The target is a bacterial ABM domain-containing protein, or possibly one domain of it. The binding site centres on a helix that runs through E25, G26, E28, A29, G30, R32 and S33, then gives way to a loop at V34 to V37. Loop residue E56 and a helical stretch from E70 to K75 complete the site.

Target sequence: MHTVIRHYSGAGASELAGQISAQAEGVEAGIRSVPGVISYALVKTVDGCISITVCEDKVGADQSVKAAAEFVRDKCTAQASPPVVSEGETVIHFIT

The binder is a 112-residue nanobody, numbered sequentially along its chain rather than by an antibody scheme.

Starting sequence: EVQLVESGGGLVQAGGSLRLSCVASGIIPEDDAIAWYRQPPGNERDWVATIYGDIILYADSVKGRFTVSRDNAKNTLYLQMNSLEPEDTATYYCWDSERRIWGQGTLVTVSS

A model of the two together, with the target as the first chain:
Amino acid sequence: MHTVIRHYSGAGASELAGQISAQAEGVEAGIRSVPGVISYALVKTVDGCISITVCEDKVGADQSVKAAAEFVRDKCTAQASPPVVSEGETVIHFIT
Amino acid sequence: EVQLVESGGGLVQAGGSLRLSCVASGIIPEDDAIAWYRQPPGNERDWVATIYGDIILYADSVKGRFTVSRDNAKNTLYLQMNSLEPEDTATYYCWDSERRIWGQGTLVTVSS
């Protein structure tokens, strides 16, 4: 089980977060296209956004990162820095 | 139990067209995201296209050449493939996101 976090911040990130949020169904479609995704959260922050993707393995995680990058490239116009990507083994994951 | 069956694959010359079908044995809700994948000989499965409600997404390599459509009355999704190139040679699969099921695949061979 592998988790990847994409963090947009800095100049242009607030505008990008607005564009991504306005296209939530398109984001869902892109992430749901990835077979190895277990769960996904998109979080709007004060100066940008964070996505948290939990996957079955690193292959699913890498595919989810590619899907997200393609969505931003194709569906967004904001001039923002690339996201900071953090990833690792998922130790605890549950939904109540 | 829902099963997915792809059909419509075959041998076609470069520049030609094919229409693939993905038929479900039960009702697939529109809320399910259904994806087309392809596996070239000796390679990994690559994403081709996805339909999710009214939203359709395409991989860069197929944009403008491939079109996804749905016929709910027949529980069928279609992949219309135009301007085929030898690089499109692969086994094509459909995949249901909510059920996490794959079809058995249909082989497309594009000759030069």
């Amino acid at each position: 089980m592998h988790t990847v976090i994409r963090h947009y911040s800095g100049a242009g990130a607030s505008e990008l977060a607005g564009q991504i949020s306005a296209q939530a169904e398109g984001v869902e479609a892109g992430i749901r296209s990835v077979p190895g995704v277990i769960s996904y959260a998109l979080v709007k922050t004060v100066d940008g956004c964070i996505s948290i993707t939990v996957c079955e393995d690193k292959v699913g995680a890498d595919q989810s990162v590619k899907a997200a990058a393609e969505f931003v490239r194709d569906k967004c116009t904001a001039q923002a820095s690339p996201p900071v990507v953090s990833e690792g083994e998922t130790v605890i994951h549950f939904i109540t | 139990e829902v099963q997915l069956v792809e059909s419509g694959g075959g041998l076609v010359q470069a520049g030609g067209s094919l229409r693939l079908s993905c038929v479900a044995s039960g009702i697939i809700p529109e809320d399910d995201a259904i994806a087309w994948y392809r596996q070239p000989p000796g390679n990994e499965r690559d994403w081709v296209a996805t339909i999710y409600g009214d939203i359709i997404l395409y991989a860069d390599s197929v944009k403008g050449r491939f079109t996804v459509s749905r016929d709910n009355a027949k529980n069928t999704l279609y992949l219309q493939m135009n301007s085929l190139e030898p690089e499109d040679t692969a086994t094509y699969y459909c995949w249901d996101s909510e059920r996490r099921i794959w079809g058995q695949g249909t082989l497309v061979t594009v000759s030069s």

Every structure and every effect on binding described here is a computer prediction, not a laboratory measurement. Each variant is made from the best design so far, the current lead, and compared with it.

What happens with Y52R/I55R, which puts two arginines in the binder's CDR2?

Result: Predicted affinity falls sharply. In the starting design, Y52 lies against the target's E28, A29 and R32, hydrogen bonding to E28 and R32, while I55 covers the target's E25, G26 and A29. The variant has no reliable docking position, so its contacts cannot be read.

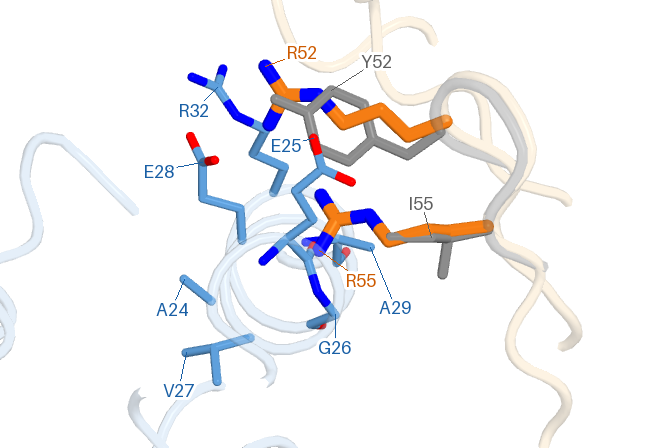
Y52R/I55R laid onto the earlier pose near target E25, E28, A29 and R32, with old side chains gray, new ones orange and target residues blue. Each close-up shows one of several predicted models, with close polar atoms joined by dashes; some don't hold up in repeat predictions, and the text doesn't count them.

How does S97Y/R100D in CDR3 fare?

Result: The pair is computed to be unfavorable. Binder Y97 touches the target's R32, as the serine did. Binder R100, however, made a salt bridge with target E56 and hydrogen bonds to the backbone of target P35 and V37. The short, acidic aspartate keeps none of these, which probably explains the drop.

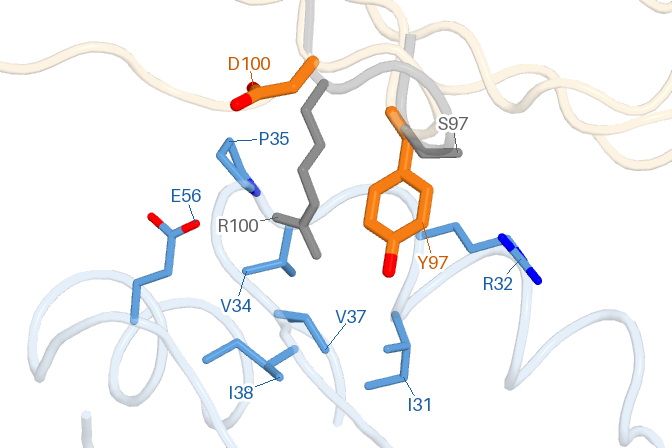
S97Y/R100D near target R32, P35, V37 and E56.

What about L57W/R100M, spanning CDR2 and CDR3?

Result: This variant is predicted to diminish binding. Binder L57 touched only target A29, whereas tryptophan also reaches G30, E70 and F71 and hydrogen bonds to the A67 backbone. But M100 makes no lasting contact, and the pose shifts, separating binder Y52 from target E28 and binder A33 from target R32. The added contacts apparently do not cover those losses.

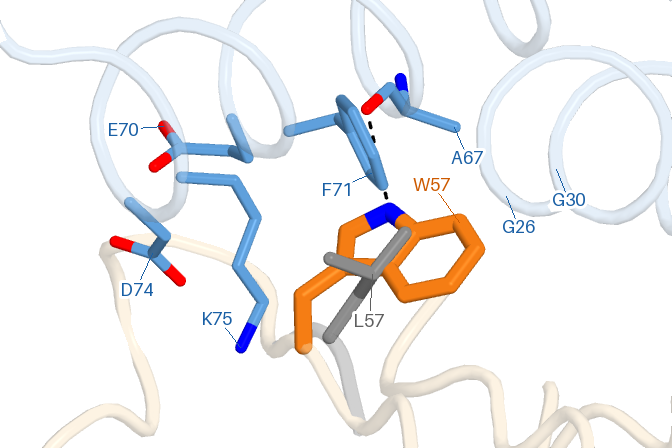
L57W near target G30, A67, E70 and F71, with the old binder laid onto the new pose.

What does I55V do in CDR2?

Result: The edit is predicted to be harmless, with no clear gain. Valine covers the target's E25, G26 and A29 just as isoleucine does, so the extra carbon seems dispensable. The starting design remains the current lead.

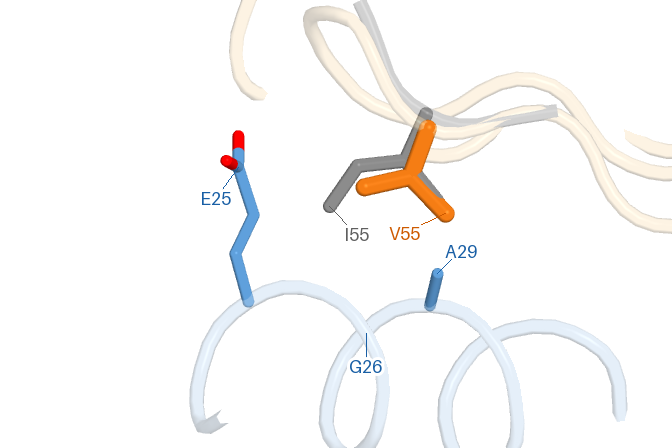
I55V beside target E25, G26 and A29.

How do asparagines in CDR2 and CDR3, Y52N/R100N, compare?

Result: They are predicted to be very harmful, and the model cannot place the binder with confidence. Asparagine can hydrogen bond, but it lacks both the ring that rested on the target helix and the long, charged arm that reached target E56.

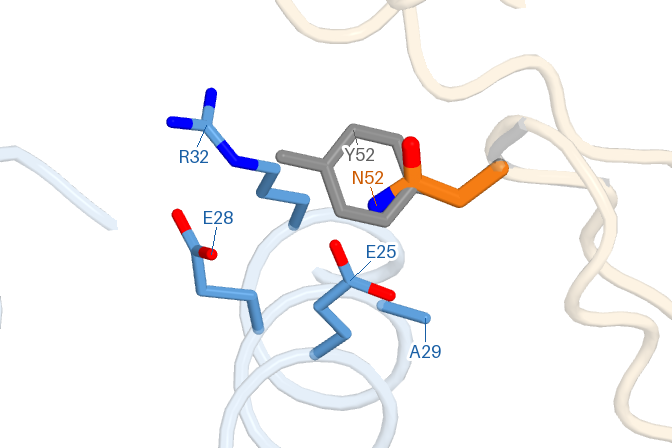
Y52N laid onto the earlier pose near target E25, E28, A29 and R32.

What follows from A33L/Y52E, in CDR1 and CDR2?

Result: Predicted affinity falls steeply, with no dependable pose. Binder A33 sat against target R32, where leucine may be too bulky, and a glutamate at 52 could be repelled by target E28. Either edit, or both, could be responsible.

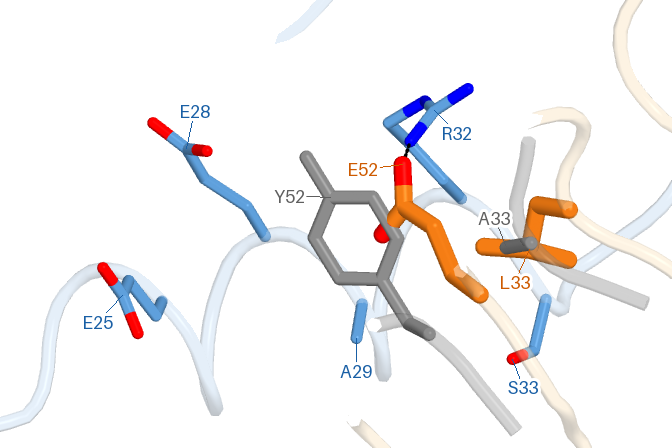
A33L/Y52E near target E28, A29, R32 and S33.

What is the effect of G53K/I56T in CDR2?

Result: The pair is predicted to boost binding and becomes the current lead. Neither original residue had a lasting contact with the target. Now binder K53 forms a salt bridge with target E25, while binder T56 stays uninvolved. The new charge pair is the likely source of the gain, although the edits are not tested separately.

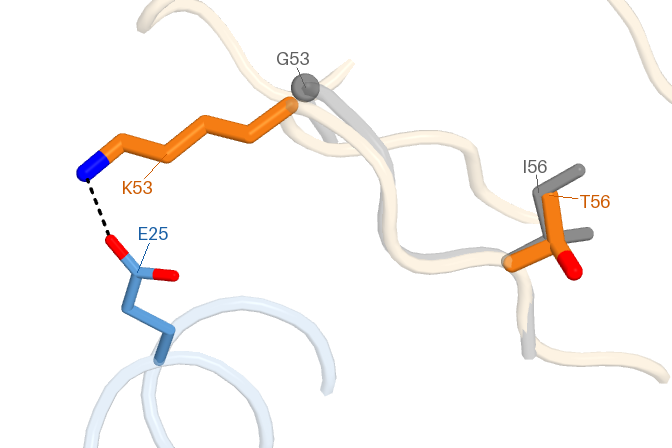
G53K/I56T near target E25.

How does the lead respond to Y52G/E98D, in CDR2 and CDR3?

Result: The combination is computed to be strongly unfavorable and yields no trustworthy pose. Glycine removes the whole side chain that lay across the target's E28, A29 and R32. Aspartate keeps the charge of binder E98, but may be too short to preserve its salt bridge with target R32.

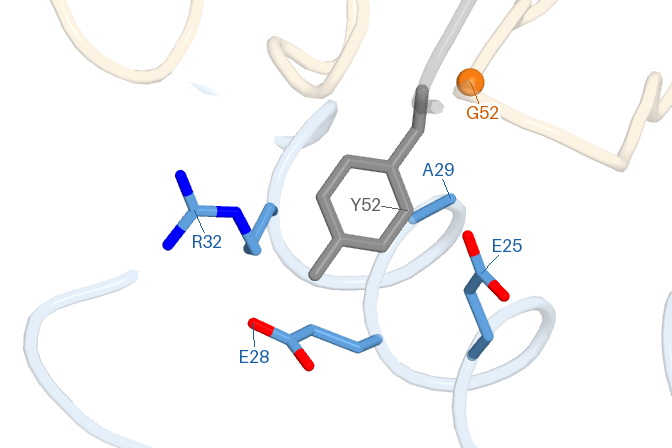
Y52G near target E25, E28, A29 and R32.

Where does T50W/K53R take CDR2?

Result: Predicted affinity falls a long way, and the binder's placement becomes uncertain. Binder T50 nestled against target S33 and hydrogen bonded to it. Arginine could in principle still pair with target E25, so crowding by the tryptophan is the more plausible cause.

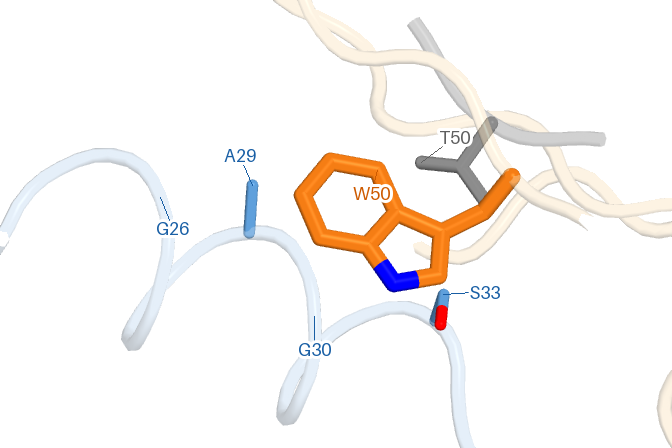
T50W near target G26, A29, G30 and S33.

What comes of Y52K/L57F, also in CDR2?

Result: This variant is predicted to diminish binding greatly, again without a credible pose. Lysine might suit target E28, but it gives up the tyrosine's flat surface and brings a positive charge near target R32. Phenylalanine's effect beside target A29 cannot be separated out.

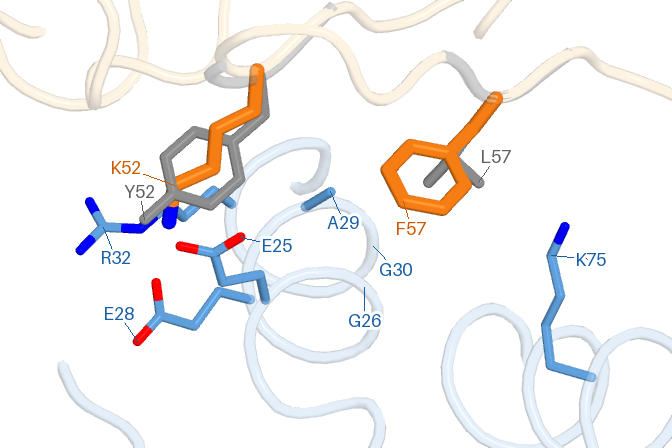
Y52K/L57F laid onto the earlier pose near target E28, A29, G30 and R32.

What does the single CDR2 edit D54S do?

Result: It is predicted to be helpful and joins G53K/I56T in the current lead. Binder D54 sat close to target E25, placing two negative charges together. Serine makes no lasting contact of its own, so the benefit seems to come from relieving that repulsion.

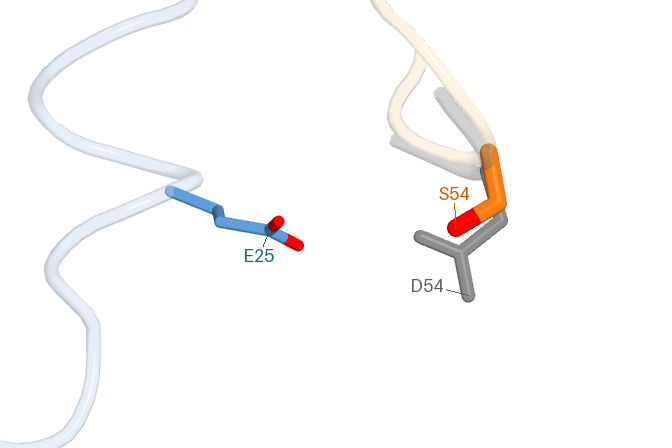
D54S near target E25.

How does T50H/Y52F perform in CDR2?

Result: The pair is predicted to be very harmful, leaving the docking unresolved. Phenylalanine keeps the ring at 52 but loses the hydroxyl that bonded to target E28. Histidine also adds bulk beside target S33, so this variant does not establish that the hydroxyl itself is essential.

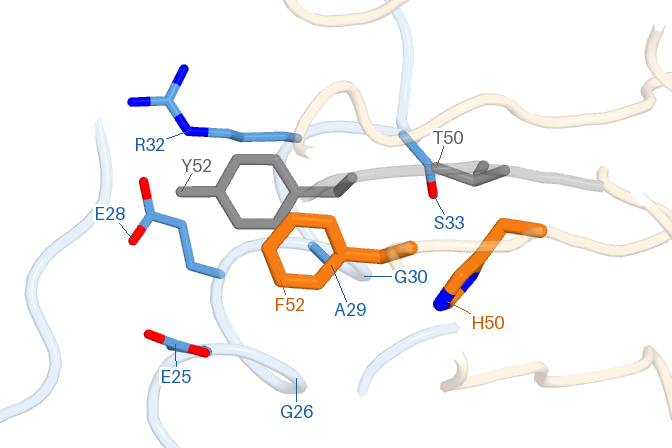
T50H/Y52F near target E28, A29, R32 and S33.

What about Y52R/S97P, in CDR2 and CDR3?

Result: Predicted affinity falls heavily. Binder R52 forms a salt bridge with target E28, but it also sits near the like-charged target R32 and no longer rests against it. Binder P97 touches target R32 and S33. Elsewhere, binder K53 loses its bridge to target E25 and I55 leaves target A29, suggesting that the new pairing comes at the expense of the surrounding fit.

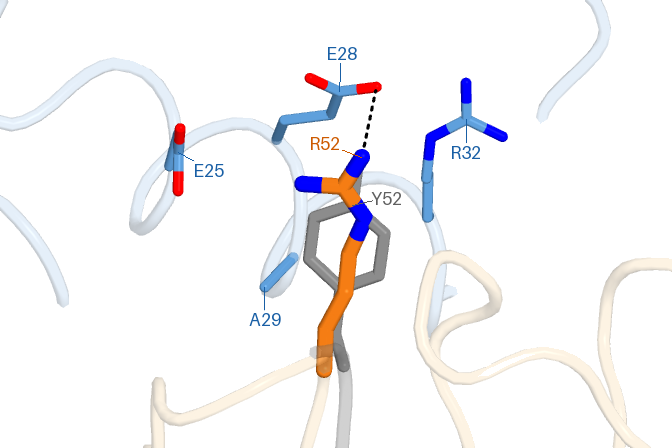
Y52R near target E25, E28, A29 and R32.

What happens when CDR2 takes T50I/I55F?

Result: These edits are computed to be highly unfavorable. Binder I50 touches target G30 and S33 but cannot make threonine's hydrogen bond. F55 leaves target E25 and reaches F71 and K75, while binder Y52 loses its hydrogen bond to target E28. The larger side chains seem to disturb how CDR2 sits on the helix.

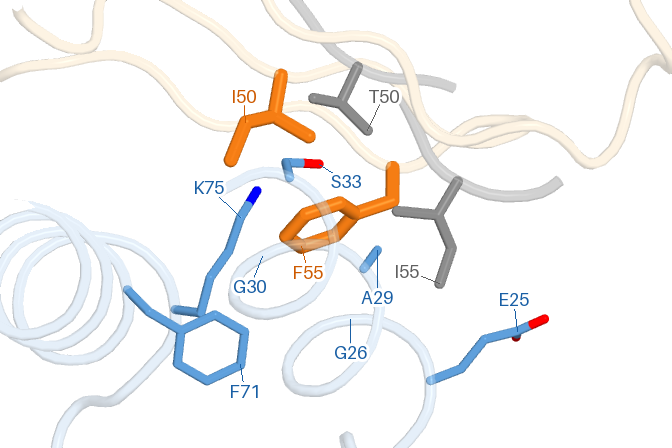
T50I/I55F near target G26, A29, G30, S33, F71 and K75.

What does I55R do on its own?

Result: It is predicted to diminish binding severely. The arginine gains a salt bridge with target E25 but loses contact with target A29. A compact nonpolar group over the target's G26 and A29 appears to be worth more than another charge directed at E25, which binder K53 already pairs with in the lead.

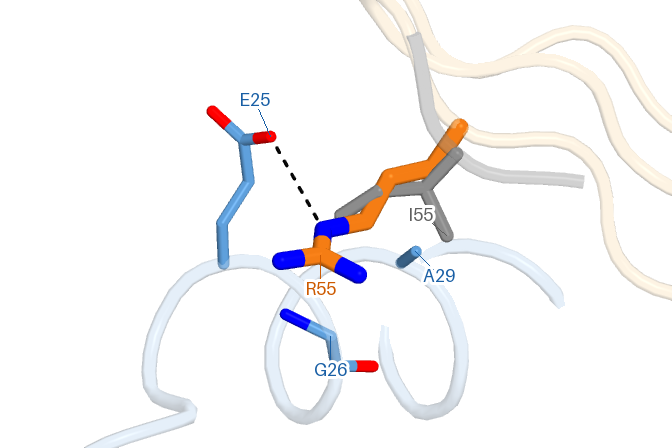
I55R beside target E25, G26 and A29.

How does D31N/I55V, in CDR1 and CDR2, compare?

Result: Predicted affinity rises, and this variant becomes the current lead. Binder residue 31 only grazes target R32 before and after, and V55 keeps the isoleucine's contacts. Binder K53 now rests against target E25 as well as pairing with its charge. I55V alone was neutral in an earlier background, and these small contact changes do not clearly explain the gain.

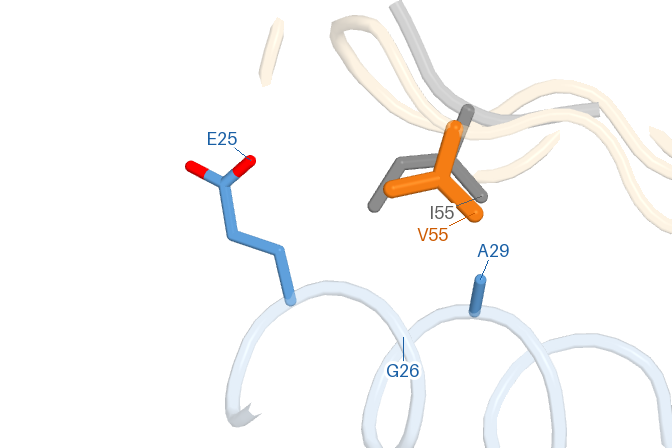
I55V beside target E25, G26 and A29.

The best design overall carries D31N/G53K/D54S/I55V/I56T. Its predicted binding is far better than that of the starting design, and its interface is modelled with confidence.

Final sequence: EVQLVESGGGLVQAGGSLRLSCVASGIIPENDAIAWYRQPPGNERDWVATIYKSVTLYADSVKGRFTVSRDNAKNTLYLQMNSLEPEDTATYYCWDSERRIWGQGTLVTVSS

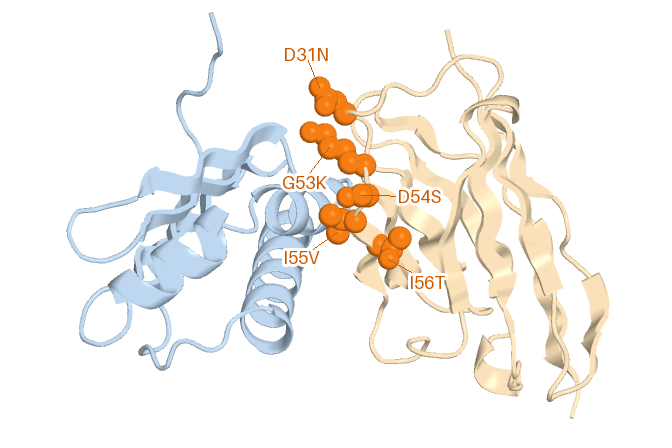
The final complex, with the target pale blue, the binder pale orange and the side chains that differ from the start as orange spheres.

For this target, the predictions favor a CDR2 that fits the helix closely: a small hydroxyl-bearing residue at binder position 50 for target S33, tyrosine at 52 across target E28, A29 and R32, and valine or isoleucine at 55 over target G26 and A29. Near target E25, they favor lysine at 53 and a neutral residue at 54. In CDR3, R100 reaches target E56 and the loop backbone, and E98 pairs with target R32. The binder's Y37, W95 and W102 surround target P35, and its D60 and K63 pair with target R73 and D74, though none of these five is varied here.

The predictions argue against an acid at binder position 54, arginine at 55, and probably bulk at 50. Every variant that replaces Y52 or R100 also loses predicted affinity, although each carries a second edit. A new salt bridge looks most useful when it leaves the existing fit along the helix intact.